# Reading a nanobody interface, swap by swap

The surface this nanobody covers is a mostly helical patch on a carrier domain-containing protein from Actinomycetes. It combines exposed hydrophobic side chains with small polar groups and positively charged arginines and lysine.

Target sequence: MENTELAERLRAVFTDVMGTPPVNGLKTMPEDTENWDSLAQVRLFTAVERDFGLVLPKQLMLIGPDLGAFATAMDSAQ

Starting nanobody: EVQLVESGGGLVQPGGSLRLSCTASGMITDILMMGWYRQAPGNQRELAATIILEYHPKYADSVKGRFTISRDKNTVYLQMNSLKPEDTAVYYCHLVFLDEYGDLREYWGQGTQVTVSS

In silico complex, binder last:
Amino acid sequence: MENTELAERLRAVFTDVMGTPPVNGLKTMPEDTENWDSLAQVRLFTAVERDFGLVLPKQLMLIGPDLGAFATAMDSAQ
Amino acid sequence: EVQLVESGGGLVQPGGSLRLSCTASGMITDILMMGWYRQAPGNQRELAATIILEYHPKYADSVKGRFTISRDKNTVYLQMNSLKPEDTAVYYCHLVFLDEYGDLREYWGQGTQVTVSS
Repeated sequence: MENTELAERLRAVFTDVMGTPPVNGLKTMPEDTENWDSLAQVRLFTAVERDFGLVLPKQLMLIGPDLGAFATAMDSAQ
Repeated sequence: EVQLVESGGGLVQPGGSLRLSCTASGMITDILMMGWYRQAPGNQRELAATIILEYHPKYADSVKGRFTISRDKNTVYLQMNSLKPEDTAVYYCHLVFLDEYGDLREYWGQGTQVTVSS
């Protein structure tokens, strides 16, 4: 992600959904995060769409590979 | 008002099969997940199988190759083959959808007991 402001907002949304902040920035993976299961992925997807007013590719509802996938899709959707 | 009607649980011998079904009714607009979680005594509730959107099944590693999930509109089915005593649990139908206001809604069935014992 090239936009630092966008990354900071995404971190906040992630923390709200998962209950913990991302431990490795945009390289944070589901295996790094205790509560990042399939339901949490769906919650994260919907929270990002709602909070940013964006329409994201639905395949982001499928878990993986890392938080950076969201950042990339968000940059493309603006 | 959303309701989940579950059926298909029961007692079966090891190696046997059961088929669970769950039908969702009410004001349901945009289903995101529909499937089954299970909880054995003394354990946390865990995913058994779910369909994400319409086409993407997800299974716990412990059931892969033995369980098959399928969905027909608002009804989800779990075919459970080659059942083991470790599959003994209460199986809860699980539904996640976006309502007409765009809010994420989550519902759980009352649960159905599956017991695998000789």

Every structure and binding outcome here comes from computer prediction, with nothing measured. Numbering is sequential along each chain, following no antibody scheme. Residues belong to the binder unless marked as the target's.

Initially, Leu32 and Met33 in the first binding loop, CDR1, together cover target Ser38, Leu39, Val42 and Met61. In CDR2, Ile52 and His56 meet target Leu62, while Leu53 lies against target Lys58 and Met61. In CDR3, His94 touches target Leu39, Leu104 rests on target Arg43 and Thr46, and Asp103 and Glu106 form salt bridges with target Arg50 and Arg43, respectively.

Each variant is built on, and compared with, the best design so far: the incumbent.

## 1. Positions 58 and 104

Asparagine in place of Lys58, with histidine in place of Leu104, is predicted to diminish binding. Asn58 in CDR2 settles against target Ser38, which lysine only grazed. His104 keeps target Thr46 but trades target Arg43 for a hydrogen bond to target Glu49. The Asp103 salt bridge and Leu32's contact with target Val42 disappear, possibly outweighing the gains.

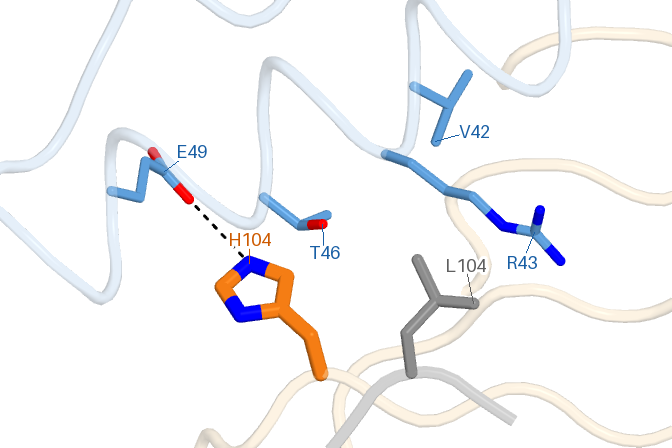
Histidine in place of Leu104 near target Val42, Arg43, Thr46 and Glu49, with the old side chain gray, the new one orange and target residues blue. Each close-up shows one of several predicted models, with close polar atoms joined by dashes; the text goes by what most predictions agree on, which may be fewer bonds.

## 2. Positions 33 and 98

Tyrosine in place of Met33, with isoleucine in place of Leu98, ranks far lower. No reliable pose emerges. Flexible methionine fitted against target Ser38, Leu39 and Val42, where a rigid ring may be too bulky, though the swap at the peripheral CDR3 position 98 could contribute.

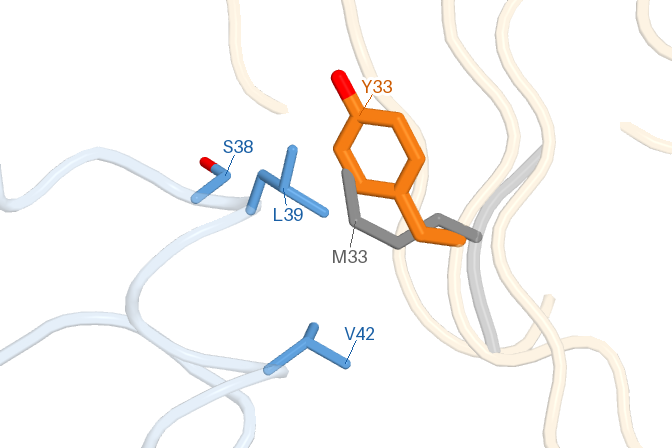
Tyrosine in place of Met33, with target Ser38, Leu39 and Val42.

## 3. Positions 52 and 98

Valine in place of Ile52 and proline in place of Leu98 are predicted to be tolerated, leaving the ranking about level. Val52 keeps target Leu62 and adds target Met61, while Pro98 gives up a faint contact with target Thr46. Gains and losses elsewhere seem to balance, and the incumbent stays.

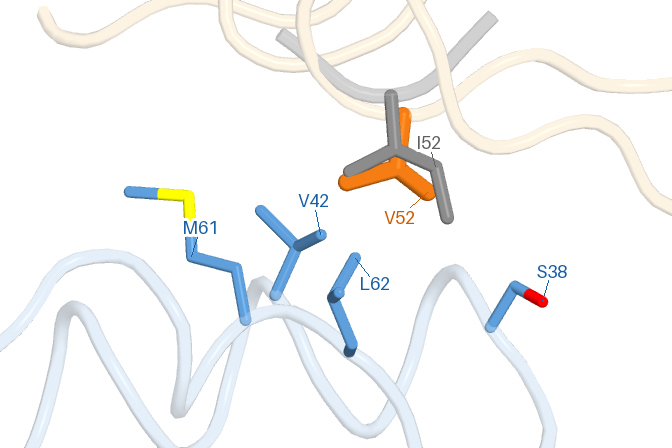
Valine in place of Ile52, with target Val42, Met61 and Leu62.

## 4. Positions 32 and 53

Phenylalanine in place of Leu32, with isoleucine in place of Leu53, ranks about the same. Phe32 still covers target Val42 and Met61, and Ile53 still meets target Lys58 and Met61. Hydrophobic side chains replace their own kind and keep their partners, which may explain the tie. Neither swap is kept.

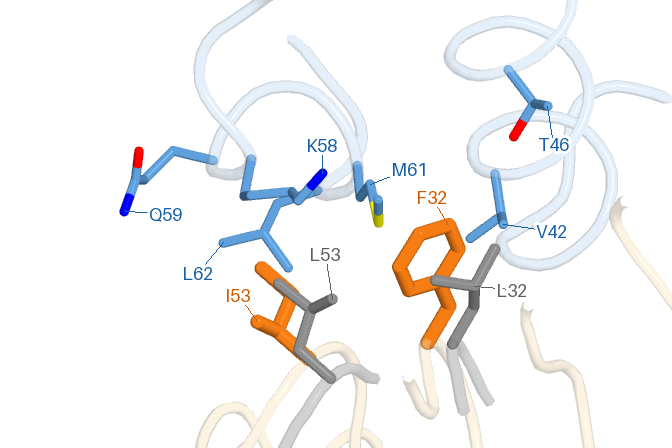
Phenylalanine in place of Leu32 and isoleucine in place of Leu53, with target Val42, Lys58 and Met61.

## 5. Positions 56 and 104

Serine in place of His56, with phenylalanine in place of Leu104, is inferior by the score. Ser56 still touches target Leu62 but has less surface to offer. Phe104 retains target Arg43 and loses target Thr46. Either change could loosen the packing.

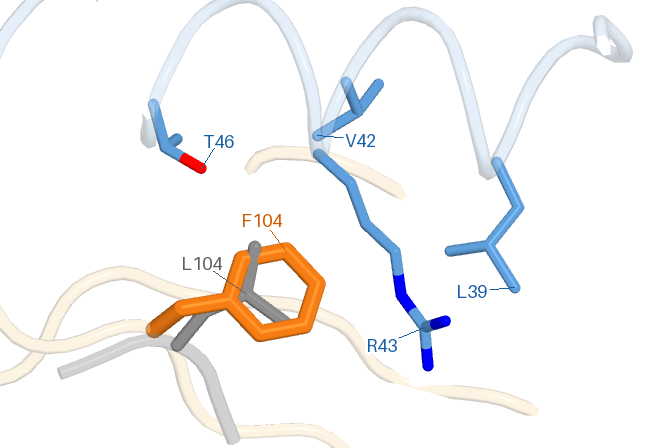
Phenylalanine in place of Leu104, with target Arg43 and Thr46.

## 6. Positions 52 and 103

Phenylalanine in place of Ile52 and glutamate in place of Asp103 are predicted to impair binding severely. The model cannot place this variant confidently. A ring might crowd target Leu62, or the longer acid might misalign the salt bridge to target Arg50.

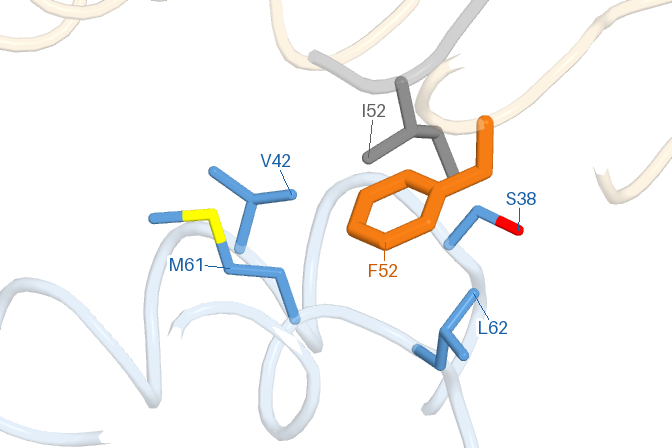
Phenylalanine in place of Ile52, with target Val42, Met61 and Leu62.

## 7. Positions 30 and 53

Asparagine in place of Asp30, with arginine in place of Leu53, ranks much lower. Without a dependable pose, we can only reason from chemistry. The pair removes a negative charge and adds a positive one near target Lys58, while sacrificing leucine's hydrophobic contact with target Met61.

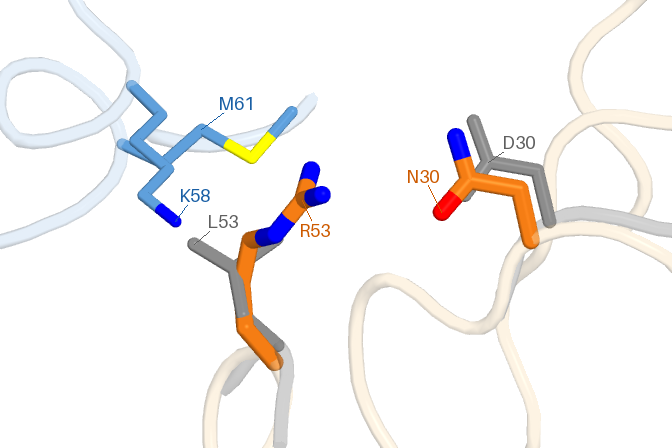
Arginine in place of Leu53 and asparagine in place of Asp30, with target Lys58 and Met61.

## 8. Positions 30 and 103

Glutamate in place of Asp30, with tyrosine in place of Asp103, is predicted to boost binding. Aspartate in CDR1 scarcely reached target Lys58; glutamate, one carbon longer, forms a salt bridge with it. Tyr103 exchanges the salt bridge to target Arg50 for packing and a hydrogen bond, as suits a polar aromatic beside arginine. Either swap may be responsible, and both enter the new incumbent.

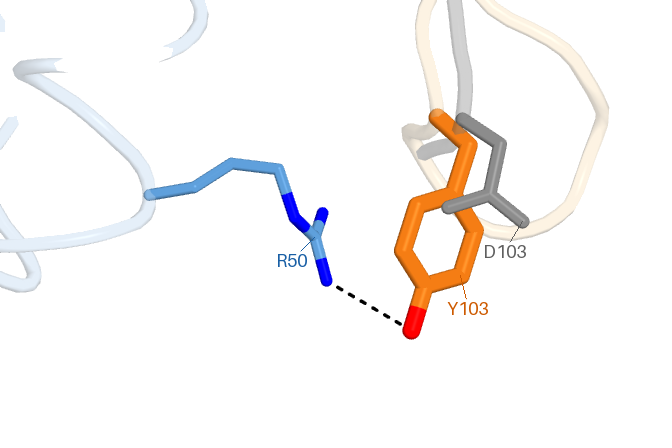
Tyrosine in place of Asp103, with target Arg50.

## 9. Positions 58 and 104

On this incumbent, asparagine in place of Lys58 and histidine in place of Leu104 are predicted to be strongly damaging. Asn58 again meets target Ser38, and His104 bonds to target Glu49. Packing is lost between Leu32 and target Val42, Met33 and target Ser38, and Tyr103 and target Arg50, suggesting that the binder has shifted.

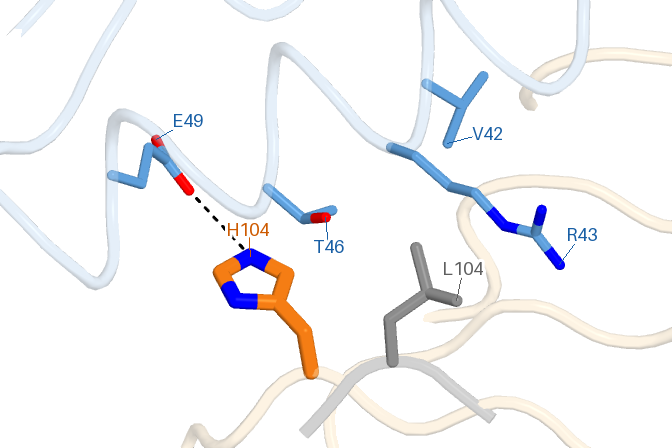
Histidine in place of Leu104, with target Thr46 and Glu49.

## 10. Positions 50, 52 and 104

Asparagine in place of Thr50, valine in place of Ile52 and histidine in place of Leu104 together rank far lower. Asn50 in CDR2 hydrogen-bonds to target Ser38, where threonine had no lasting contact, and Val52 adds target Val42. Yet His104 again reaches target Glu49, and the same three packing contacts vanish.

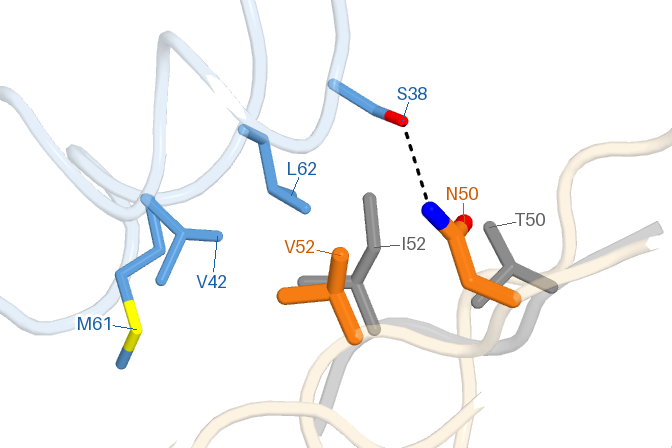
Valine in place of Ile52 and asparagine in place of Thr50, with target Ser38, Val42 and Leu62.

## 11. Positions 52 and 105

Valine in place of Ile52, with glutamine in place of Arg105, leaves predicted binding essentially unchanged. Val52 extends from target Leu62 to target Val42 and Met61, but Met33 loses target Val42, perhaps cancelling the gain. Neither residue at CDR3 position 105 engages the target steadily. The incumbent stands.

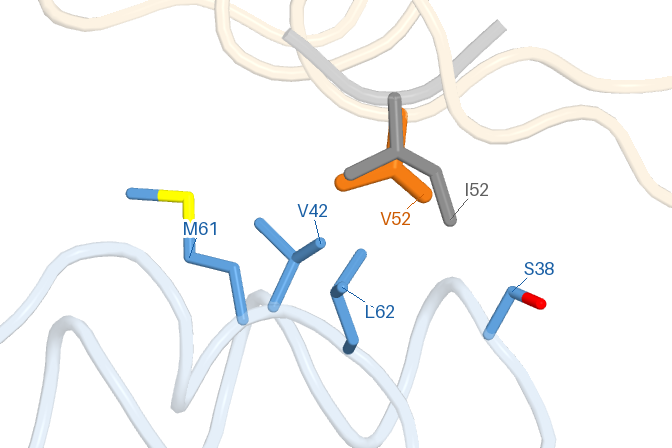
Valine in place of Ile52, with target Val42, Met61 and Leu62.

## 12. Positions 50 and 104

Asparagine in place of Thr50, with histidine in place of Leu104, is far inferior by the score. Asn50 bonds to target Ser38 and His104 to target Glu49, while Leu32, Met33 and Tyr103 each lose a packing partner. New hydrogen bonds apparently need not repay disrupted packing.

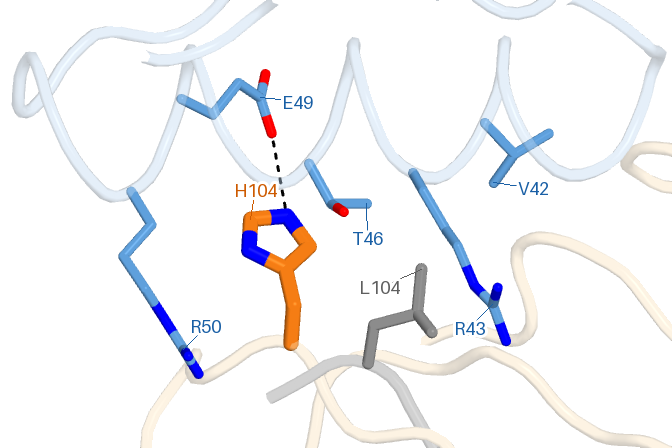
Histidine in place of Leu104, with target Thr46, Glu49 and Arg50.

## 13. Positions 30, 103 and 104

Phenylalanine in place of both Glu30 and Tyr103, with isoleucine in place of Leu104, is predicted to diminish binding sharply. No credible pose results. The swaps remove the charge paired with target Lys58 and the hydroxyl available to target Arg50, and reshape the side chain on target Thr46. Their effects cannot be separated.

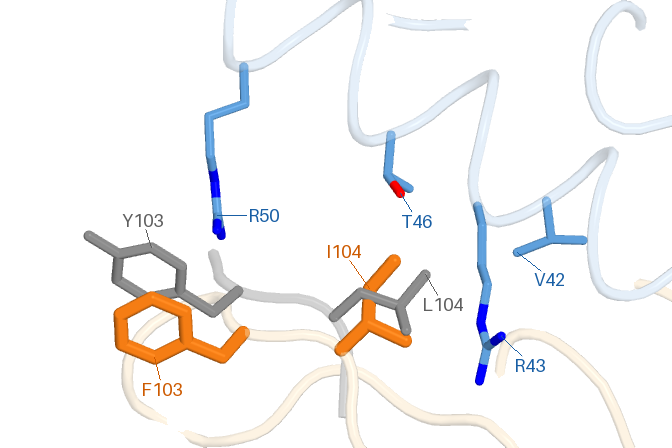
Isoleucine in place of Leu104 and phenylalanine in place of Tyr103, with target Thr46 and Arg50.

## 14. Positions 53 and 106

Aspartate in place of Leu53 and lysine in place of Glu106 are predicted to be highly damaging. The pose is uncertain, but both swaps look mismatched: one puts a charge against hydrophobic target Met61, and the other could turn attraction to target Arg43 into repulsion.

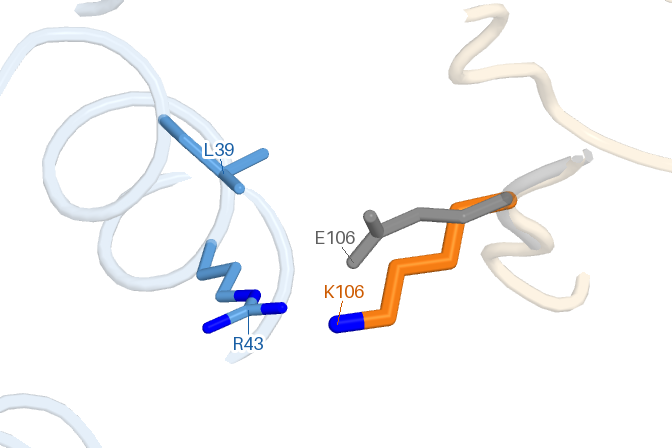
Lysine in place of Glu106, laid onto the earlier design's pose, with target Leu39 and Arg43.

## 15. Positions 52, 58 and 104

Valine in place of Ile52, asparagine in place of Lys58 and histidine in place of Leu104 are predicted to improve binding. Val52 spans target Val42, Met61 and Leu62. Asn58 packs against target Ser38, to which Thr50 now hydrogen-bonds. His104 lies against target Arg43 and hydrogen-bonds to target Thr46, with no bond to target Glu49.

Only valine distinguishes this from variant 9, so it makes the difference in this setting, perhaps because its smaller size lets the binder seat properly. It did not suffice in variants 3, 10 or 11. All three swaps carry forward.

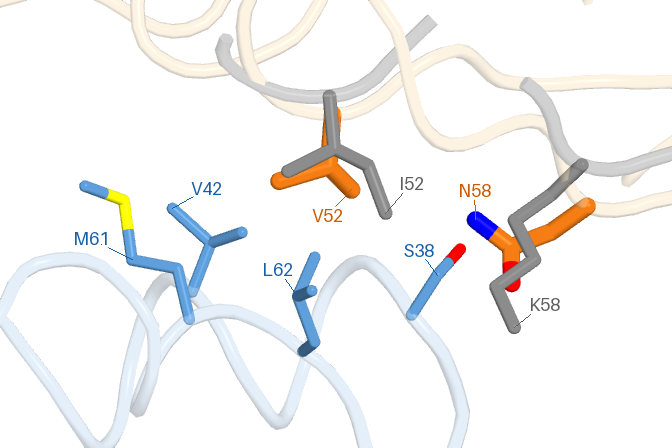
Valine in place of Ile52 and asparagine in place of Lys58, with target Ser38, Val42, Met61 and Leu62.

## 16. Positions 50 and 105

Asparagine in place of Thr50, with glutamine in place of Arg105, ranks higher. Asn50 preserves the hydrogen bond to target Ser38, and position 105 still has no stable partner, so the contacts do not explain the gain. Both swaps join the incumbent.

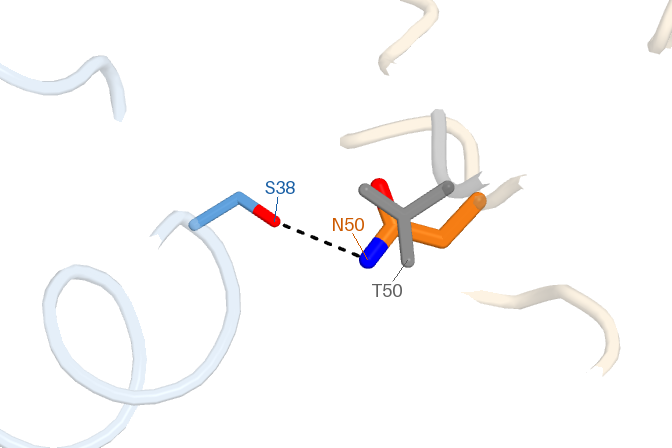
Asparagine in place of Thr50, with target Ser38.

## 17. Positions 58 and 103

Lysine in place of Asn58 and aspartate in place of Tyr103 are predicted to impair binding greatly. Lys58 only brushes target Ser38, and Asp103 loses tyrosine's packing on target Arg50 without recovering its original salt bridge. His104 leaves target Arg43 and bonds to target Glu49. Restored residues need not regain their old contacts.

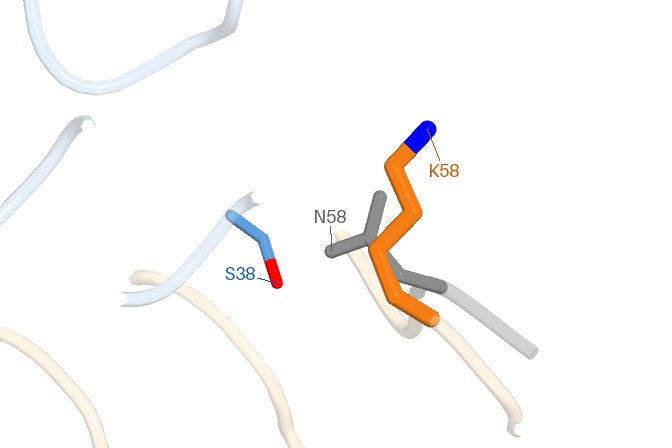
Lysine in place of Asn58, with target Ser38.

## 18. Positions 30 and 32

Tyrosine in place of Glu30, with phenylalanine in place of Leu32, ranks far lower. Tyr30 touches target Lys58 but cannot form a salt bridge. Phe32 keeps target Met61 but trades target Val42 for target Thr46, and His104's hydrogen bond moves to target Glu49. Since variant 4 tolerated Phe32, the lost charge or the changed surroundings may matter more than the ring itself.

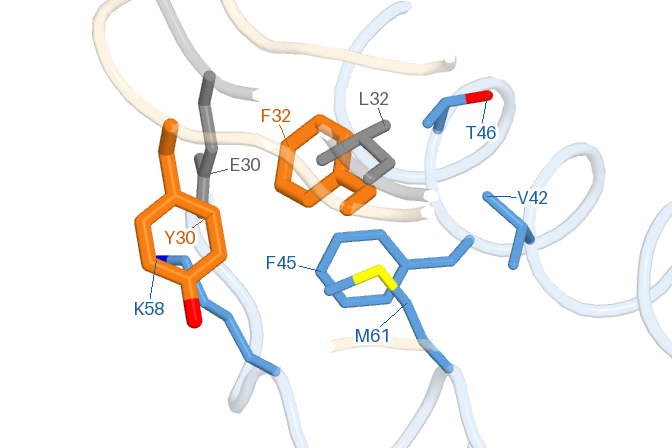
Phenylalanine in place of Leu32 and tyrosine in place of Glu30, with target Val42, Thr46, Lys58 and Met61.

## 19. Positions 32 and 103

Methionine in place of Leu32, with asparagine in place of Tyr103, is markedly inferior by the score. Met32 likewise exchanges target Val42 for target Thr46, and the short Asn103 loses touch with target Arg50. His104 gives up its packing on target Arg43 and its bond to target Thr46, so the disturbance seems to spread.

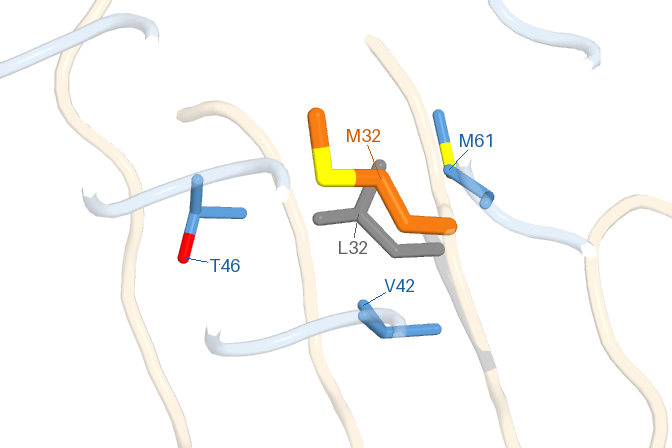
Methionine in place of Leu32, with target Val42, Thr46 and Met61.

## What this target wants

Variant 16 is the overall best, ranking far above the start with a confidently predicted interface. It carries Glu30, Asn50, Val52, Asn58, Tyr103, His104 and Gln105.

Final nanobody: EVQLVESGGGLVQPGGSLRLSCTASGMITEILMMGWYRQAPGNQRELAANIVLEYHPNYADSVKGRFTISRDKNTVYLQMNSLKPEDTAVYYCHLVFLDEYGYHQEYWGQGTQVTVSS

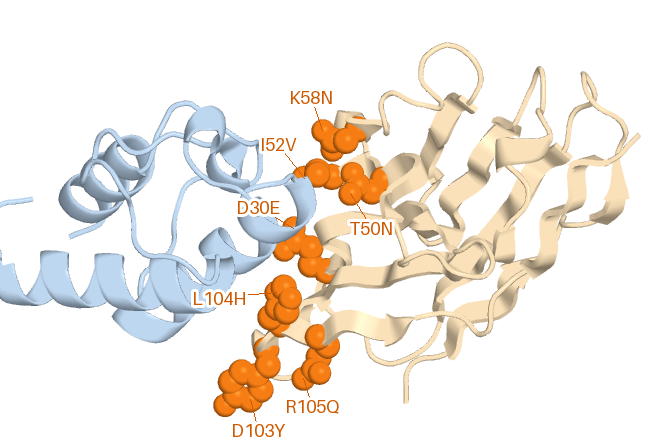
The final complex, with the target pale blue, the binder pale orange and side chains that differ from the start as orange spheres.

The predictions favor moderately sized hydrophobic side chains over target Leu39, Val42, Met61 and Leu62. Leu32, Met33, Val52 and Leu53 supply them, supported by His56 and His94. Around this core, they favor acids that reach target Lys58 and Arg43 (Glu30 and Glu106), a polar aromatic against target Arg50 (Tyr103), and small neutral polar groups at target Ser38 (Asn50 and Asn58). Histidine at 104 suits target Arg43 and Thr46, but is favored only alongside both Val52 and Asn58.

With the caution that these swaps never came alone, the predictions argue against large rings at 33 or 52, charge at 53, and losing the acid at 30 or 106. They also disfavor arrangements in which Leu32 leaves target Val42 or His104 bonds to target Glu49, both recurring features of lower-ranked variants.